# Shaping a nanobody against a DUF4428 protein

A phenylalanine on one of the target's helices, contacted by the starting nanobody's CDR2 loop, is the landmark of this site. The target is a DUF4428 domain-containing protein from Eubacteriales. All structures and binding effects here are computed by a model, and none is measured in a laboratory.

Target sequence: MSRCVKCGKELNPIDVGLSKKLINRGATEFLCKACLAEKFAVTEALLDEKVRAFRAAGCVLFPPEDKE

Starting nanobody: QVQLVETGGGLVQPGGSLRLSCTASGFDFDQNNMNWVRQAPGKGLEWLSGIHSFIDATYYADSVKGRFTISRDNAKNTLYLQMNSLQPDDTAVYFCAKDVDFAFGLGFEIESLKYWGQGTQVTVSS

Folding the sequences together gives this model.
């Protein structure tokens, strides 16, 4: 399982999807949601909102929440 | 073909305001981070501002924070820079620019920007 390159936290699939959307689709190193929020100076709540919107639109980078 | 065309430059007195526009074509505008950069006479390129396509967050260099505002209208494929409280040191050619699709790591720094407009001159003089 991938780990956040900044804080070492184990990553769930949503963290990986957010890293790819925020930084680079082809990335092989990822950040957790909290570190992404810090990096881009946004809230985790904003990131959660974007995940919900893109998941509802069928984006495959954000699988169902119970499988995170 | 990626095309970026800046308009809205001109001569303005100190303390004045201008709004620059950048009309984009040849790529999916709403899927791309966009940036403003300037080059003052005899100086290097200075990154000014960027806007993130996914989160719509905006970012500013300290030299313009509080005075300049970046925005975008995805329906018109147009990027804007509202410049307030202009000073003579803001005199420069202003460019809009974008990175390659899916650039590694960043999109808000000069070194990652591949596609540039021709620029629009802004002159601030009393």

Numbering runs sequentially along each chain and follows no antibody scheme. Initially, binder His52, Ile55 and Tyr59 lie against that landmark, target Phe40, while binder Asp56 forms a salt bridge with target Lys50. Each mutant is built on and compared with the incumbent, the best design so far.

## Mutant 1

What follows from Phe54→Ala in CDR2, with Phe102→Gly and Phe104→Tyr in CDR3?

Prediction: Binding is expected to stay about the same, so the starting design remains the incumbent. Binder Phe54 touches target Leu18, Lys21, Leu22, Lys50, Phe54 and Phe62; alanine keeps only Lys21. Binder Tyr104 gains a backbone hydrogen bond with target Ile23, while Gly102 makes no lasting contact. Gains and losses may cancel.

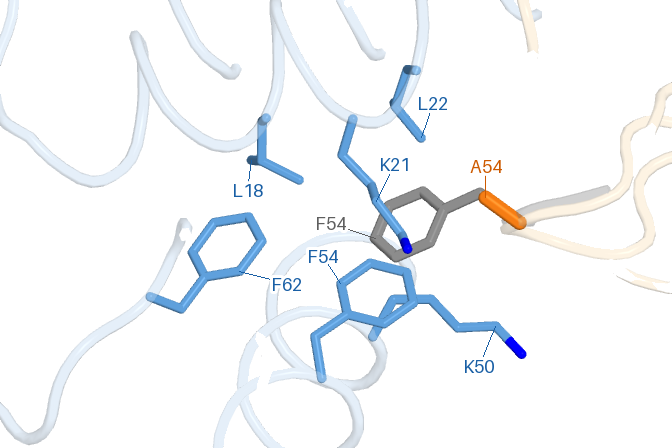
Phe54→Ala, old side chain gray and new orange, with target residues including Lys21, Leu22 and Phe54 in blue. Throughout, dashed lines are the polar contacts of just the one model drawn; the description keeps to bonds found in a majority of the models.

## Mutant 2

What does Phe102→Trp do alone?

Prediction: Modelled binding is essentially unchanged, and the change is dropped. Binder Phe102 only grazes target Asn24 and Arg25, and tryptophan only grazes Arg25, so neither ring seems to contribute much.

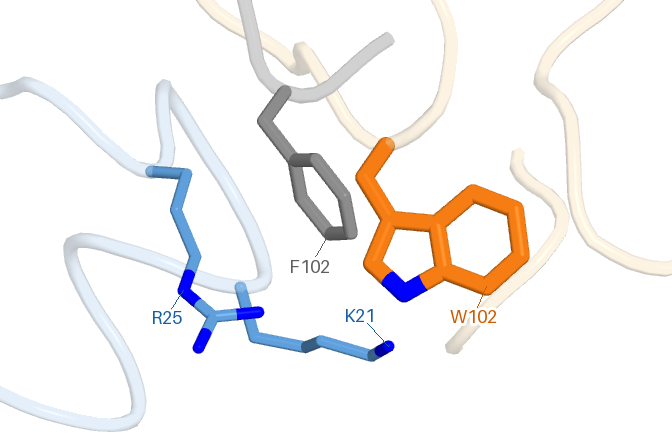
Phe102→Trp near target Lys21 and Arg25, the old binder overlaid on the new pose.

## Mutant 3

How do Phe102→Gly, Ala103→Asn and Gly107→Phe fare in CDR3?

Prediction: This mutant is predicted to bind more tightly and becomes the incumbent. Binder Gly102 forms a backbone-to-backbone hydrogen bond with target Arg25. Binder Phe104 forms another with target Ile23 and settles against Lys21 and Leu22. Binder position 103 still only brushes the target, and 107 has no stable contact. Glycine may let the backbones approach, though no change is isolated here.

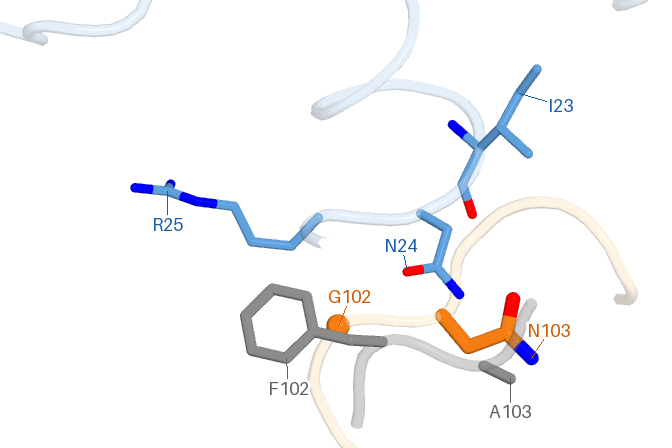
Phe102→Gly and Ala103→Asn beside target Ile23, Asn24 and Arg25.

## Mutant 4

What about Ile55→Leu in CDR2 with Gly105→Asp in CDR3?

Prediction: The pair is expected to help and is carried forward. Binder Asp105 keeps glycine's backbone bond to target Ile23, packs against that residue and adds a salt bridge to target Lys39. Binder Leu55, like isoleucine, touches target Leu22 and Phe40, while binder Phe54 loses some packing. The charge pairing is a plausible cause, but either change could contribute.

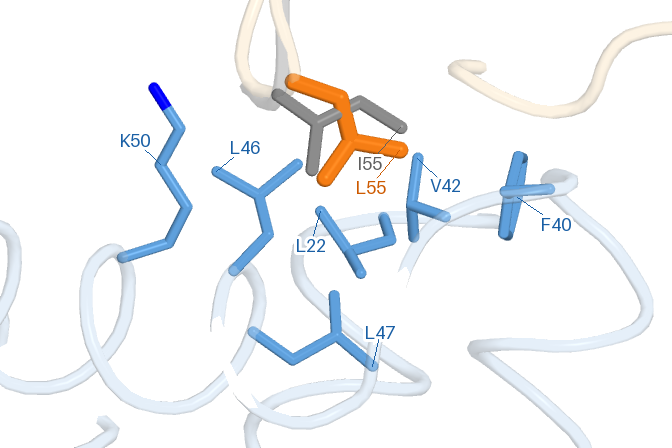
Ile55→Leu among target residues including Leu22, Phe40 and Val42.

## Mutant 5

What comes of His52→Ile, Gly102→Glu and Asp105→Glu?

Prediction: Far weaker binding is predicted, and the incumbent stays. Binder Ile52 still touches target Phe40, but its side chain cannot replace histidine's hydrogen bond to the target's Leu22 backbone. The glutamates lose the bonds to target Arg25, Ile23 and Lys39, and the nanobody shifts position.

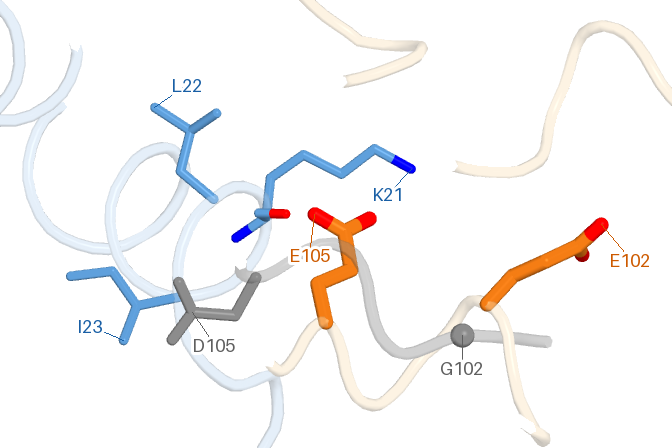
Asp105→Glu and Gly102→Glu near target Lys21, Leu22 and Ile23, the old binder overlaid on the new pose.

## Mutant 6

How does Gly102→Tyr fare by itself?

Prediction: It is expected to hurt greatly and is discarded. The backbone bond to target Arg25 disappears, and tyrosine merely skims target Ile23 and Asn24. That bond may depend on glycine's small size or flexibility.

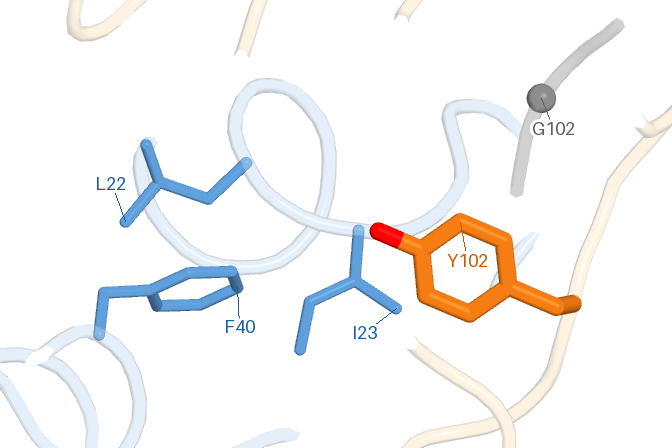
Gly102→Tyr with target Leu22, Ile23 and Phe40, the old binder overlaid on the new pose.

## Mutant 7

What is the effect of Gly102→Trp?

Prediction: The mutant is predicted to bind far more weakly and is set aside. The bond to target Arg25 goes again, along with binder Asp105's salt bridge. Tryptophan was probably neutral in mutant 2 because it replaced an already bulky residue.

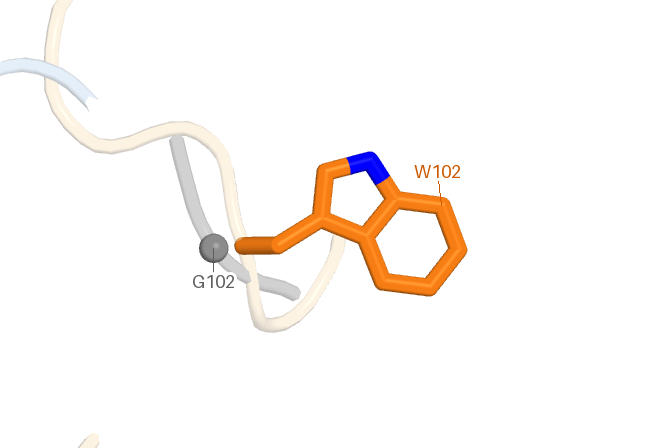
Close-up of Gly102→Trp in the binder.

## Mutant 8

What happens with Phe54→Ala, Phe107→Tyr and Ser112→Gly?

Prediction: Together they are expected to hurt, so none is kept. Binder Tyr107 gains a hydrogen bond to the target's Lys39 backbone and packs against Lys39 and Phe40, but binder Asp105 loses its hold on Ile23 and Lys39. Tyrosine may compete with the aspartate. Binder Ala54 touches only target Lys21, and position 112 stays out of contact.

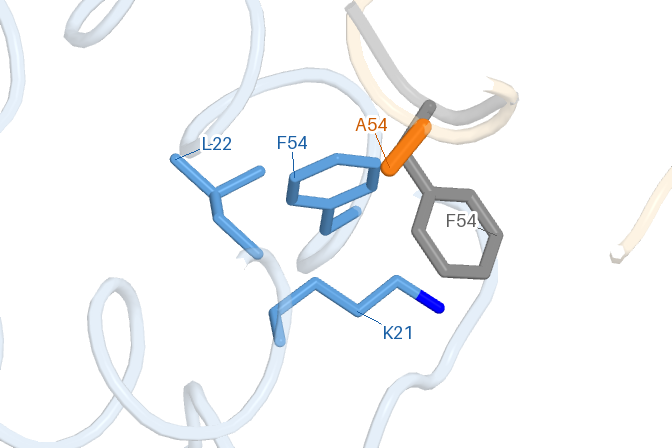
Phe54→Ala beside target Lys21, Leu22 and Phe54.

## Mutant 9

Where do Tyr59→Trp, Asn103→Arg and Asp105→Arg lead?

Prediction: Binding is predicted to be far weaker, and the incumbent stands. The model cannot place this mutant reliably, so its contacts are unknown. Arginine at binder position 105 might repel target Lys39, and tryptophan lacks the hydroxyl that probably links binder Tyr59 to the target's Phe40 backbone.

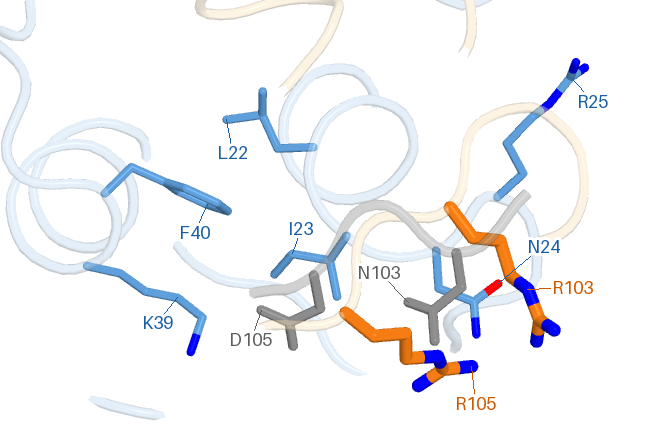
Asp105→Arg and Asn103→Arg with target residues including Ile23, Arg25 and Lys39.

## Mutant 10

What does Phe54→Ala do alone?

Prediction: The nanobody is predicted to bind more tightly, making this the incumbent. Alanine keeps the ring's contacts with target Lys21 and Phe54 but loses a hydrogen bond to target Lys50, while binder Phe104 gains contact with Lys21. Less bulk may let the loops seat better. In mutants 1 and 8, differences elsewhere may have masked this benefit.

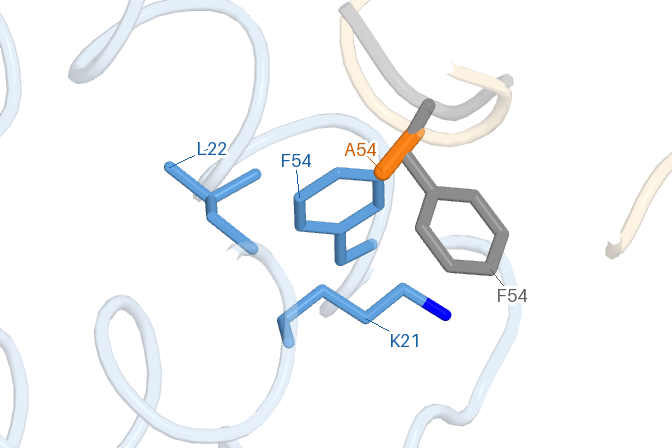
Phe54→Ala with target Lys21, Leu22 and Phe54.

## Mutant 11

How does Asp56→Gly in CDR2 fare?

Prediction: This change is expected to hurt and is dropped. By now binder Asp56 only grazes target Lys50, and glycine makes no lasting contact. The contacts explain little; longer-range attraction or loop stiffness may matter.

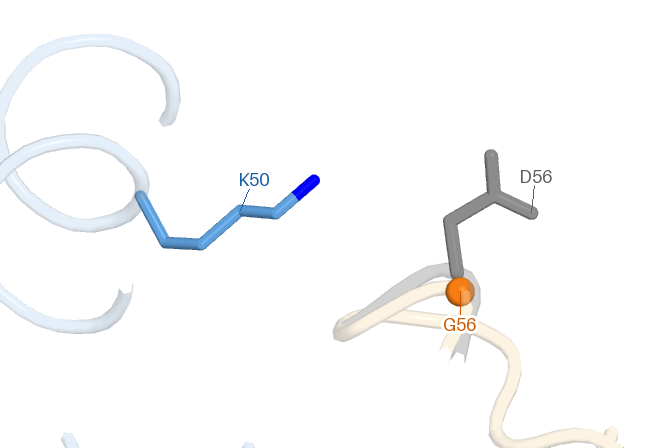
Asp56→Gly near target Lys50.

## Mutant 12

What about Asp56→Glu, Val100→Lys and Phe104→Tyr?

Prediction: Weaker binding is expected, leaving the incumbent in place. Binder Glu56 gains a salt bridge with target Lys50, and position 100 remains out of contact. However, binder Tyr104 loses phenylalanine's packing on target Lys21 and Leu22, and CDR3's backbone bonds to target Ile23 and Arg25 vanish. These losses apparently outweigh the bridge.

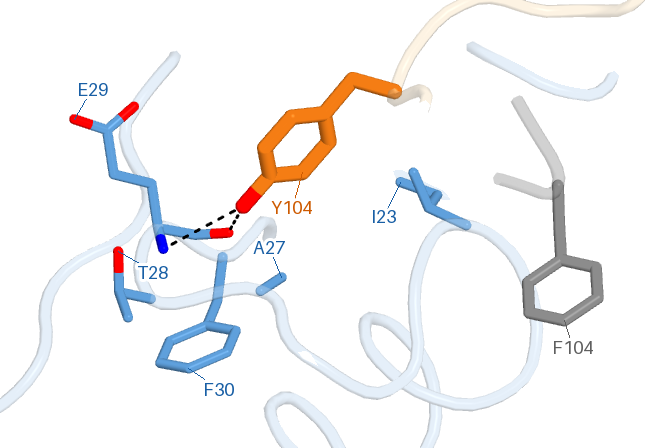
Phe104→Tyr with target residues including Ile23, Ala27 and Phe30, the old binder overlaid on the new pose.

## Mutant 13

What results from Ala57→Val, Phe104→Tyr and Lys114→Asp?

Prediction: The mutant is predicted to bind more weakly and is not kept. Binder Val57 newly reaches target Val42, but binder Tyr104 lacks the contact with target Lys21, and binder Ala54 leaves target Phe54. Binder position 114 has no stable contact either way.

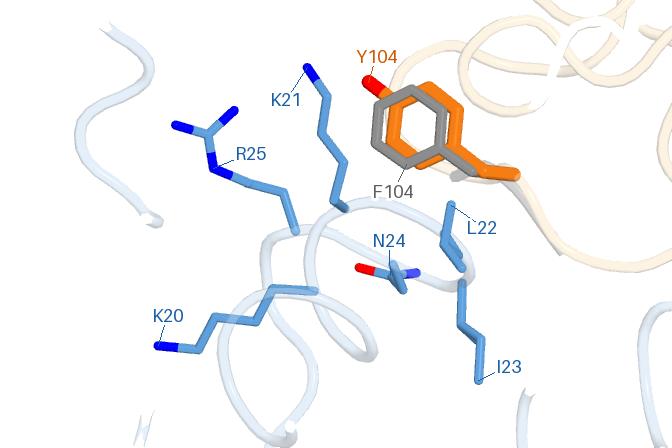
Phe104→Tyr along target Lys20 through Arg25.

## Mutant 14

How does Phe104→Tyr fare with Ser112→Gly?

Prediction: The pair is expected to hurt, and the incumbent holds. Binder Tyr104 retains target Ile23 but loses Lys21 and Leu22, while binder Gly102 and Asp105 lose their polar bonds. The added hydroxyl may fit poorly, although glycine at 112 could loosen the loop without touching the target.

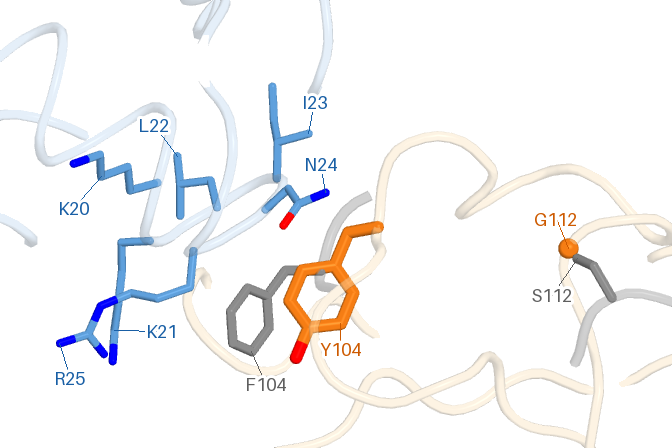
Phe104→Tyr and Ser112→Gly with target Lys20 through Arg25.

## Mutant 15

What does Asn103→Asp do?

Prediction: Modelled binding weakens, so asparagine stays. Both residues only brush target Ile23 and Asn24, yet binder Phe104 loses target Lys21 and binder Asp105 loses its backbone bond to Ile23. A negative charge near Asp105 may distort the loop.

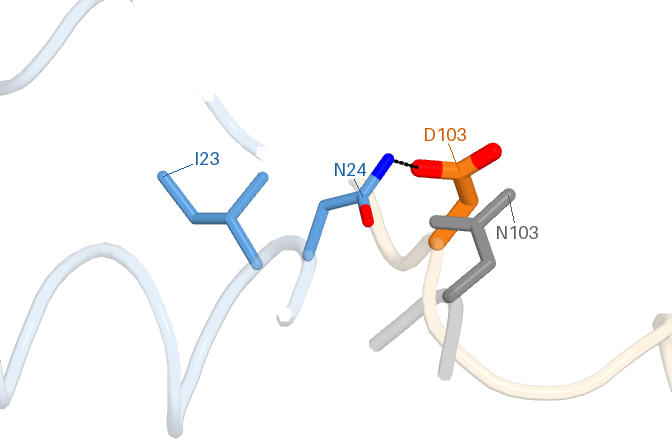
Asn103→Asp beside target Ile23 and Asn24.

## Mutant 16

What follows from Tyr59→Pro, Leu106→Asp and Phe108→Arg?

Prediction: This mutant is predicted to bind far more weakly and is discarded. No reliable placement emerges, so explanations are tentative. Proline removes the side chain lying on target Phe40. Binder Leu106 and Phe108 have no lasting target contact, but charges there might disturb CDR3's shape.

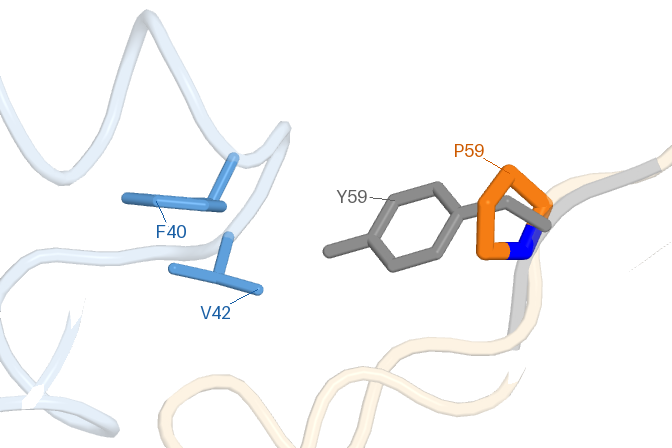
Tyr59→Pro near target Phe40 and Val42, the mutant overlaid on the incumbent's pose.

## What this target wants

The best design is mutant 10, carrying Phe54→Ala, Ile55→Leu, Phe102→Gly, Ala103→Asn, Gly105→Asp and Gly107→Phe. It is predicted to bind far more tightly than the start, with moderate confidence in the modelled interface.

Final nanobody: QVQLVETGGGLVQPGGSLRLSCTASGFDFDQNNMNWVRQAPGKGLEWLSGIHSALDATYYADSVKGRFTISRDNAKNTLYLQMNSLQPDDTAVYFCAKDVDGNFDLFFEIESLKYWGQGTQVTVSS

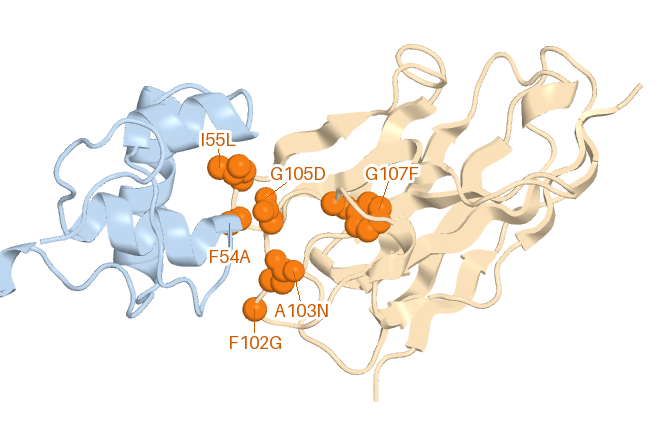
The final complex, target pale blue and binder pale orange, with side chains that differ from the start as orange spheres.

In CDR2, the predictions favor His52, Leu55 and Tyr59 around target Phe40, pairing nonpolar packing with hydrogen bonds to the target's Leu22 and Phe40 backbones. They prefer small alanine to phenylalanine at binder position 54, and aspartate to glycine at 56.

In CDR3, they favor backbone pairing with target Ile23 and Arg25. The binder residues that suit this are glycine at 102, neutral asparagine at 103, phenylalanine at 104 against target Lys21 through Ile23, and a short acidic side chain at 105 facing target Lys39.

The predictions argue against aromatic bulk at binder position 102 and aspartate at 103. Tyrosine at 104 and replacements for His52, Tyr59 or Asp105 also look risky, though these appear only in combinations. Overall, they favor preserving CDR3's backbone bonds over adding contacts at their expense.